The target is palmitoyl-protein thioesterase ABHD10, mitochondrial, from Chloroflexota.

Target sequence: MAKCNLIFIHGLQSSSQGDKATLLRGLYPEILTPDFSGNLEARLAQLDRIIADRRDWIIIGSSLGGLMATLTACQHPERIKKLVLLAPALVWPDFVENPPAPVNVPVVIYHGEGDTVVPIEIARTLAQKVFTNLEFHAVEDDHGLYKTAHALDWASTIEGLGGWVEGLHGL

Starting minibinder sequence: SFADLAEEFIEKMIKYVKKRSGDDKELIEKVRKFKDFIVEFVEEAYEKSPDEEEVEKRLSRYLDIIIEIFKGIIEKRKKKN

The two are predicted to dock like this:
């Protein structure tokens, strides 16, 4: 049975013990939810070590973790099967000042219409410049996307990963 | 306090926008939506380099890019109306 590598990347002021990481571990017991610390460069180095030379990654990233997922996919598109981004912090100065070349990795974005940290209009604009295979969902929520994350059909969003779904069906 | 410092940078940001683009109320309001992010930007920038002049120069360069993006969004909306 083929299985994808599934990882969640938390935001700047969150951790593996945050709401979204805890939710996803409950749904997908084999999901990686590492702790990231330090500045963006240090966090990207941590992520690169975890990704290593493995392939078929599906990356779920929230806020700064969404930016980390984006930068990784732009650098190693052949390793990434799909991105699911929750209010990605594409407004981060390093990204805006030196944007990477566009990438056609499949990307699904959820962004709150009430987001006061990353306003949705600029998030959409920046996402459309970097992602050529993009499905962008504007939702009634704030930057945390707690309501959205708990209401999402994650199996459908991830496209029904075979090996991952077996844990859920064994209820 | 950091809140006071962040508010000072927000005021400098608005002054910069007015100098660069005039009293475009819609553009100014869009830039004001970034106030929470500006707090995070200032915190991260000072952590990397505790030099106020360098942080202000980087913020100015960043704001130039953001202003141009928002101008484009506003123009597209006006063409559709």
């Amino acid at each position: 049975m083929a299985k994808c590598n599934l990882i969640f990347i938390h935001g700047l002021q969150s951790s593996s013990q945050g709401d979204k990481a805890t939710l996803l571990r409950g749904l997908y017991p084999e999901i990686l939810t590492p702790d990231f610390s330090g500045n963006l460069e240090a966090r990207l180095a941590q992520l690169d070590r975890i990704i290593a030379d493995r392939r078929d990654w599906i990356i779920i990233g929230s806020s700064l973790g969404g930016l980390m997922a984006t930068l990784t996919a732009c650098q190693h598109p052949e390793r990434i099967k799909k991105l699911v981004l929750l209010a990605p912090a594409l407004v981060w100065p390093d990204f805006v000042e030196n944007p990477p070349a566009p990438v056609n990795v499949p990307v699904v974005i959820y962004h709150g219409e009430g987001d006061t940290v990353v306003p949705i209009e600029i998030a959409r604009t920046l996402a459309q410049k970097v992602f050529t295979n993009l499905e962008f969902h504007a939702v009634e929520d704030d930057h945390g996307l707690y309501k959205t994350a708990h209401a999402l059909d994650w199996a459908s969003t991830i496209e029904g990963l075979g090996g991952w779904v077996e844990g859920l069906h064994g209820l | 306090s950091f809140a006071d410092l962040a508010e000072e940078f927000i005021e400098k940001m608005i002054k910069y926008v007015k100098k660069r683009s005039g009293d475009d109320k819609e553009l100014i309001e869009k830039v004001r939506k970034f106030k929470d992010f500006i707090v995070e930007f200032v915190e991260e920038a000072y952590e990397k380099s505790p030099d106020e002049e360098e942080v202000e120069k980087r913020l100015s360069r960043y704001l130039d890019i953001i202003i141009e993006i928002f101008k484009g969004i506003i123009e597209k909306r006006k063409k559709k109306n």

All structures and outcomes here are computed predictions, with no laboratory measurement behind them.

## Variant 1: E44L, K48D

Here the binder replacements E44L and K48D raise predicted binding. On helix 2, E44 lay against target W92, whereas L44 meets target L12, plausibly a better match of nonpolar surfaces. In the following loop, D48 hydrogen-bonds to target N39, where lysine had no steady partner. Either could be responsible, and both pass into the incumbent, the best design so far.

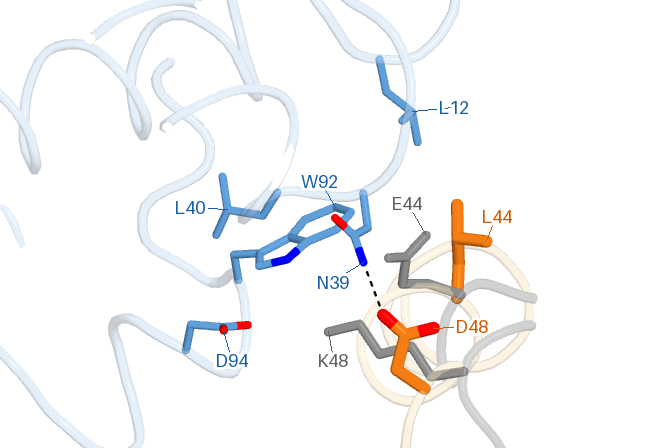
E44L and K48D near target L12, N39 and W92, with old side chains gray, new ones orange and target residues blue. Throughout, dashed lines are the polar contacts of just the one model drawn; the text goes by what most predictions agree on, which may be fewer bonds.

## Variant 2: F41M, Y62W, I73V

Once F41M, Y62W and I73V are made, the binder is expected to grip more loosely than the incumbent. M41 keeps target W92 but exchanges L12 for P93. On helix 3, W62 preserves tyrosine's hydrogen bond to the target's V91 backbone, while the shorter V73 no longer reaches target I122. The cost cannot be assigned to one replacement.

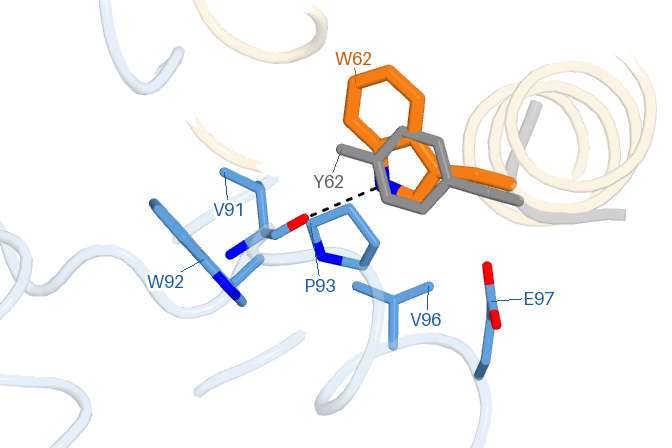
Y62W beside target V91, P93 and V96.

## Variant 3: F34M, F41H, Y46E

Relative to the incumbent, the variant with F34M, F41H and Y46E is predicted to bind far worse. Binder position 34 moves from target P119 to I122, and the more polar H41 leaves target L12. Binder Y46 rested on target P93 and hydrogen-bonded to E97; glutamate does neither, and may be repelled by that acidic neighbor.

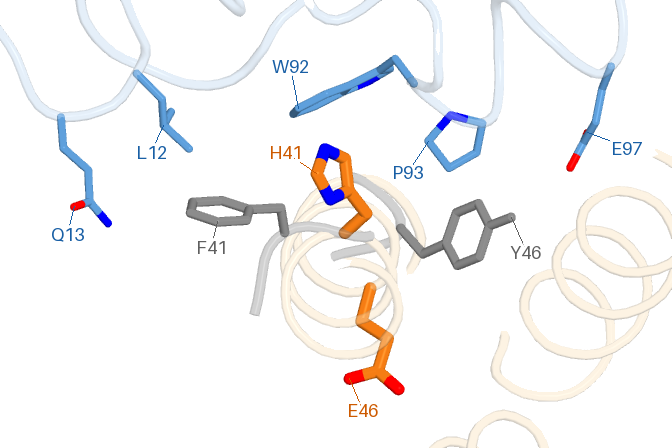
F41H and Y46E near target L12, W92, P93 and E97.

## Variant 4: I65N, I69Y, I73N

Under I65N, I69Y and I73N, modelled binding is worse. N65 still touches target V96, and Y69 and N73 add hydrogen bonds to target K129 and T125, respectively. However, binder Y46, R58 and R61 lose polar links to target E97, although R61 gains a salt bridge there. The new bonds may not repay the burial of polar groups where isoleucines sat.

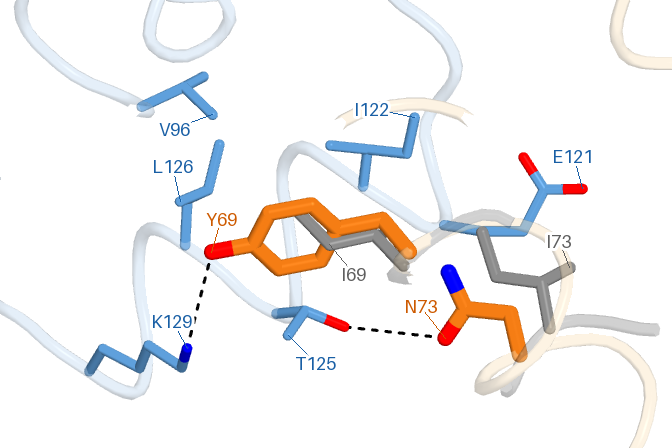
I69Y and I73N against target I122, T125 and K129.

## Variant 5: F37A, Y62W

The predicted outcome of F37A and Y62W is a less stable complex. On helix 2, F37 spanned target V91 and V117, but alanine reaches only V117. W62 again reproduces tyrosine's contacts, which suggests that the missing ring at 37 matters, though a cost from tryptophan's bulk remains possible.

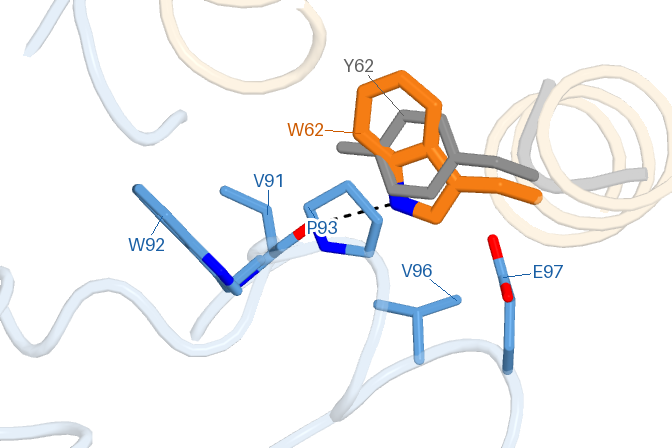
Y62W facing target V91, P93 and V96.

## Variant 6: F37E, D48F, F70L

Against the incumbent, the combination of F37E, D48F and F70L loses on predicted binding. E37 gives up target V91 for T116, bringing a charge beside nonpolar V117. F48 touches target N39 without aspartate's hydrogen bond, while L70 stays on target I122. The first two replacements offer the likelier explanations.

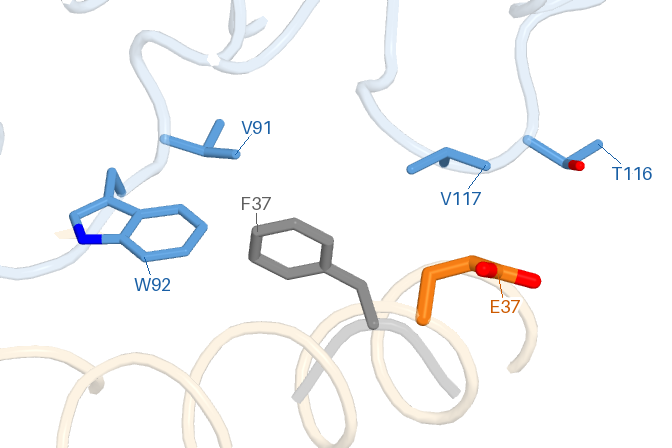
F37E near target V91, T116 and V117.

## Variant 7: A45K, R58E, I73G

Here A45K, R58E and I73G raise computed binding. K45 retains alanine's contacts with target W92 and P93 and adds a salt bridge to D94, a good use of lysine's long stem and charged tip. G73 leaves target I122 and only grazes E121, yet binder K30 gains the target's T116, P119 and a hydrogen bond to the E113 backbone. Less bulk may let the helices settle differently. E58 trades a salt bridge for apparent repulsion from target D94 and E97, which does not explain a gain. All three enter the incumbent.

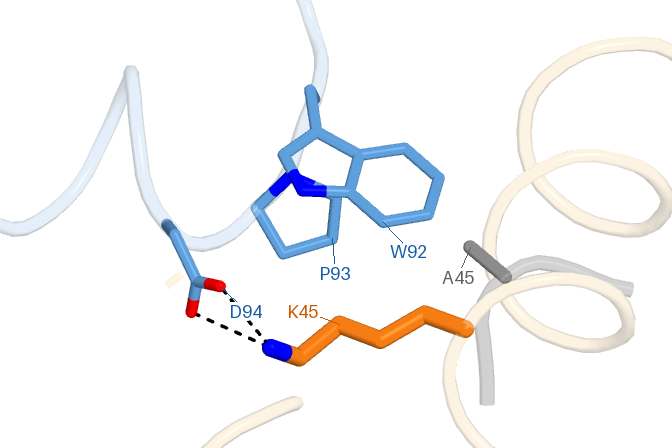
A45K beside target W92, P93 and D94.

## Variant 8: F41M, G73V

Once F41M and G73V are made, the predicted grip is far looser than the incumbent's. Binder F41 had settled among target L64, A89, V91 and W92; methionine retains only W92. V73 presses on target E121, and binder F34 loses a backbone hydrogen bond to target T116. Either lost packing at 41 or renewed bulk at 73 could be responsible.

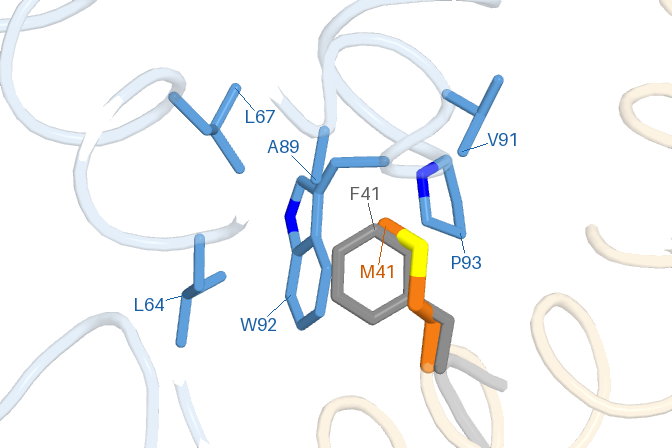
F41M among target L64, A89, V91 and W92.

## Variant 9: F34I, E58Q

Relative to the incumbent, a binder with F34I and E58Q is expected to bind far worse. F34 bridged target V91, P119 and I122, whereas the branched isoleucine reaches only P119. Binder K30 also loses its recently gained contacts. Q58 replaces a like-charge approach with a hydrogen bond to target D94, seemingly a benefit, so suspicion falls on F34I.

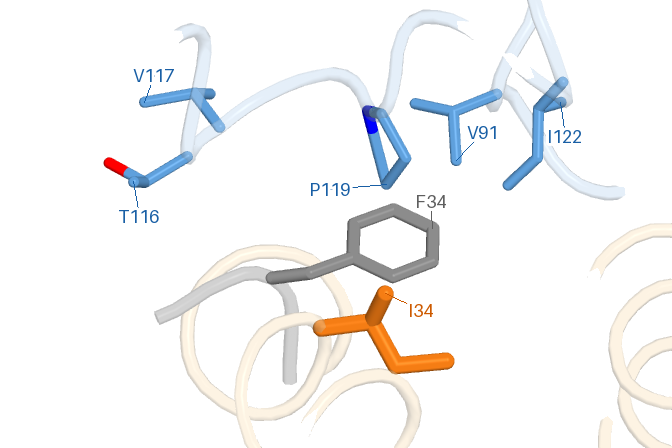
F34I against target V91, P119 and I122.

## Variant 10: K33R, Y62D, F70Y

Under K33R, Y62D and F70Y, predicted binding is far worse. The binder cannot be placed reliably, so its new contacts are unknown. Previously K33 touched target T116, F70 touched target I122, and Y62 covered target V91, P93, V96 and E97. A short, charged aspartate seems poorly suited to that largely nonpolar patch.

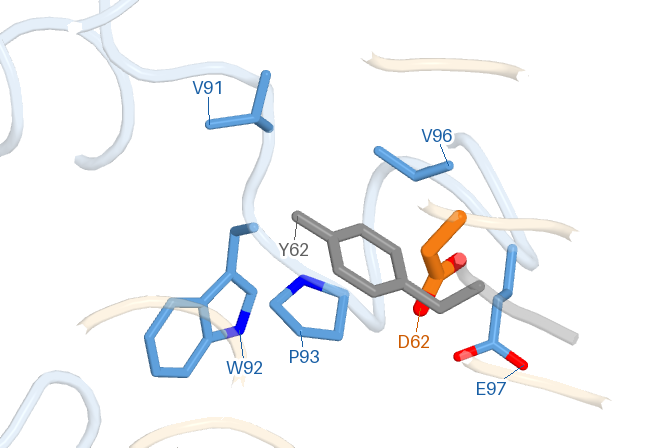
Y62D, overlaid on the incumbent's pose, near target V91, P93 and V96.

## Variant 11: L27D, K33Q, E47L

The computed outcome of L27D, K33Q and E47L is a strongly destabilized complex. Q33 keeps target T116, and L47, like glutamate before it, merely brushes target N39. D27, however, puts negative charge close to target E121. That repulsion may explain why nearby binder K30 lets go of target E113, T116 and P119.

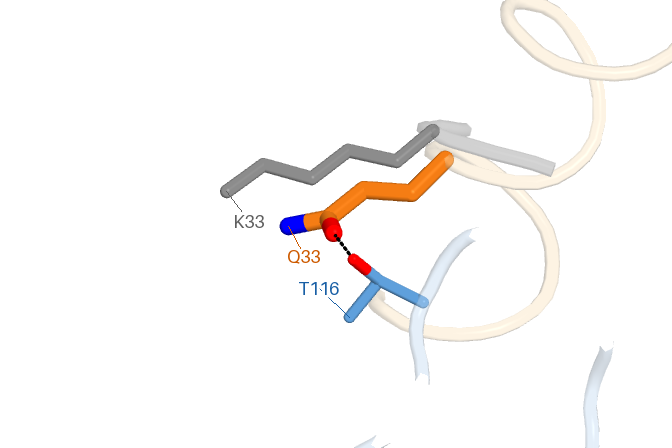
K33Q beside target T116.

## Variant 12: F41M, G72E, K79A

Against the incumbent, the set F41M, G72E and K79A wins on predicted binding. Where glycine had no lasting contact, E72 lies on target T125 and forms a salt bridge with K129, while binder K76 gains a hydrogen bond to target Q128. M41 sits on target V91, W92 and P93, and position 79 remains without a steady partner.

The wider reach of helix 3 plausibly supplies the gain. Methionine is evidently tolerable at 41, which points toward G73V as the trouble in variant 8. All three replacements join the incumbent.

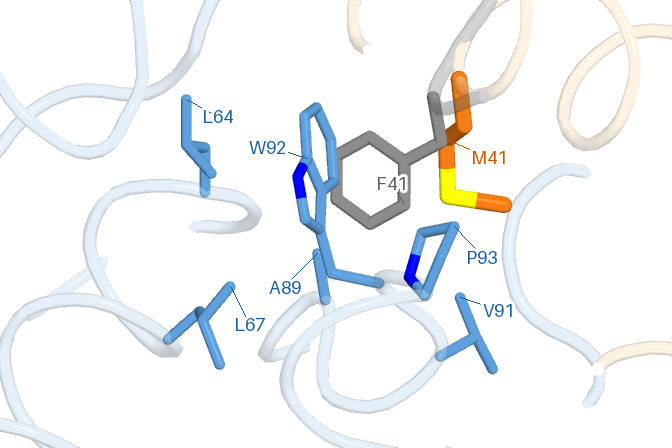
F41M beside target V91, W92 and P93.

## Variant 13: F37A, L44N, Y62W

Here F37A, L44N and Y62W sharply lower predicted binding, and no dependable arrangement of the complex emerges. In the incumbent, F37 covers target V91, W92, V117 and V118, and L44 covers target L12 and W92. Shrinking one and making the other polar probably strips away too much hydrophobic surface.

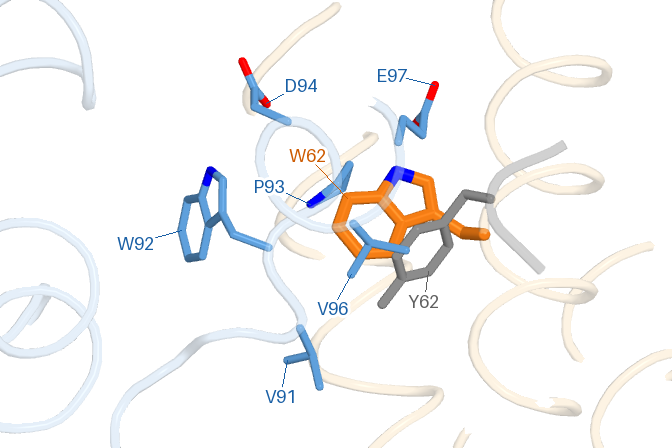
Y62W, superimposed on the incumbent's pose, near target V91, P93 and V96.

## Variant 14: K45A, Y62W

Once K45A and Y62W are made, the modelled grip is looser than the incumbent's. A45 touches target W92 and P93 but cannot form the salt bridge to D94, and binder E40 loses its hydrogen bond to target Q13. W62 keeps tyrosine's partners. The lost charge pair is a plausible cause, although every variant carrying W62 has fallen short.

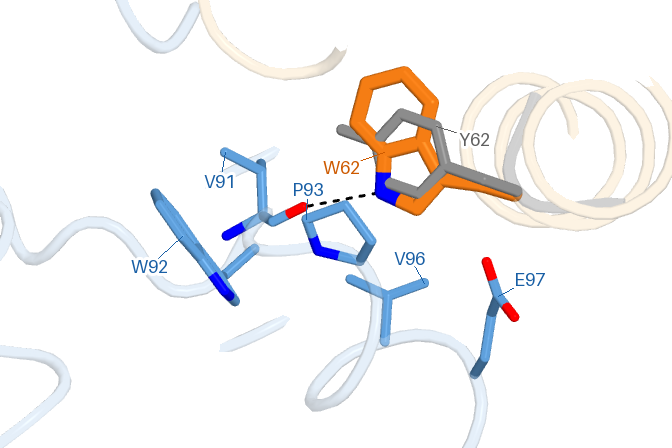
Y62W against target V91, P93, V96 and E97.

## Variant 15: L44E, K45A, G73I

Relative to the incumbent, the variant with L44E, K45A and G73I is predicted to bind far worse. Each restores a starting residue. E44 loses target W92, and A45 loses target D94. I73 regains target I122, but binder K30 loses its bond to the target's E113 backbone, consistent with bulk at 73 altering how the helices sit.

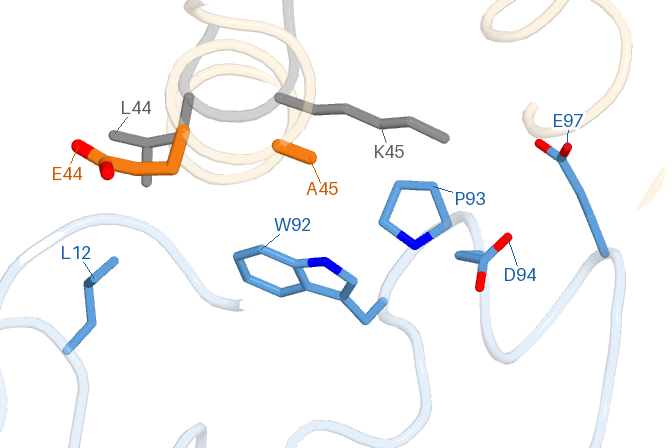
L44E and K45A near target L12, W92 and D94.

## Variant 16: F34Y, K45A, G73I

Under F34Y, K45A and G73I, computed binding is far worse, and the binder shifts on the target. Y34 hydrogen-bonds to target E121 but abandons V91 and I122. A45 has no steady contact, while I73 meets target E121 and I122. The added hydroxyl may draw the ring from its nonpolar seat, though the other replacements confound that reading.

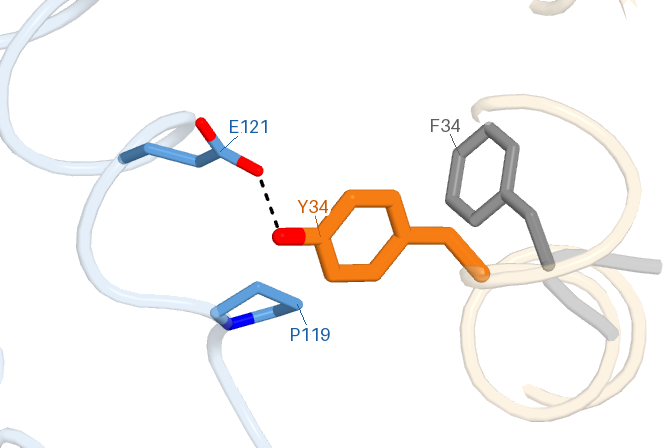
F34Y near target P119 and E121, with the incumbent overlaid on the new pose.

## Variant 17: K30Y, K45N, I65M

The expected outcome of K30Y, K45N and I65M is a much less stable complex. Y30 keeps target T116 but loses the salt bridge to E121 and the hydrogen bond to the E113 backbone. N45 exchanges its salt bridge with target D94 for a hydrogen bond to W92. Since M65 preserves contact with target V96 and E97, the missing lysines are the likelier cause.

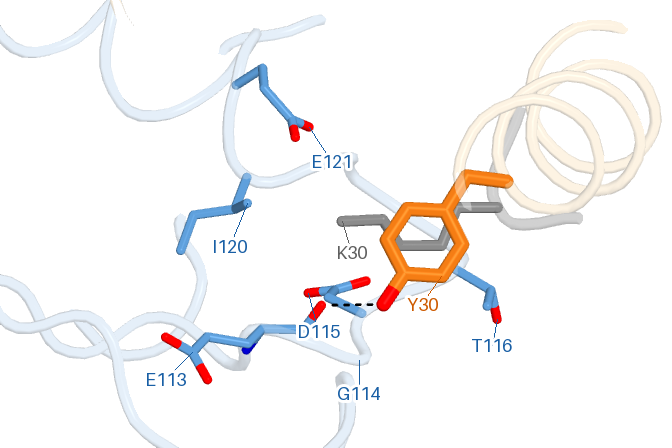
K30Y among target E113, T116 and E121.

## The resulting design

The best design overall is variant 12, which carries F41M, L44 and D48 from variant 1, K45, E58 and G73 from variant 7, and its own G72E and K79A. It has a confidently modelled interface and is predicted to bind far better than the starting design.

Final sequence: SFADLAEEFIEKMIKYVKKRSGDDKELIEKVRKFKDFIVEMVELKYEDSPDEEEVEKELSRYLDIIIEIFKEGIEKRKAKN

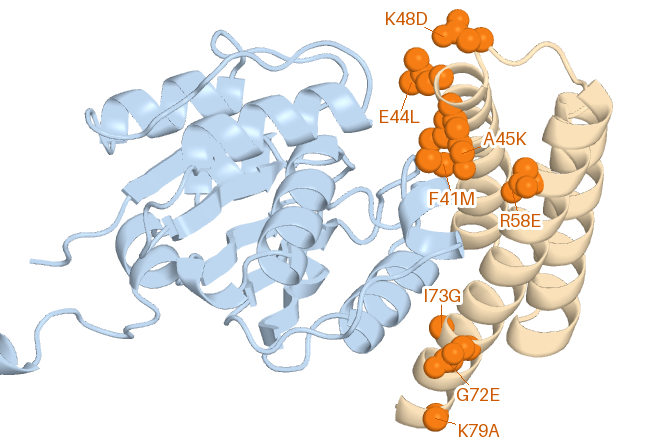
The final complex, with the target pale blue, the binder pale orange and side chains that differ from the start as orange spheres.

## What the target asks of a binder

The predictions favor a hydrophobic center built from helices 2 and 3, although replacements always came in groups and individual roles are inferred. Phenylalanines at binder positions 34 and 37 together cover target V91, W92, V117, P119 and I122. Tyrosine at 62 lies over target P93 and V96 and bonds to the V91 backbone. Methionine or phenylalanine at 41 and leucine at 44 flank target W92, while binder I65, I66, I69 and F70 continue the nonpolar face across target V96 and I122.

Around this center, the predictions favor complementary charges: binder K30 with target E121, binder K45 with target D94, and binder E72 with target K129. Position 73 fares best as glycine. They disfavor renewed bulk there, smaller or more polar residues at 34 and 37, aspartate or tryptophan at 62, an acid at 27, and new hydrogen bonds bought at the expense of nonpolar packing or salt bridges.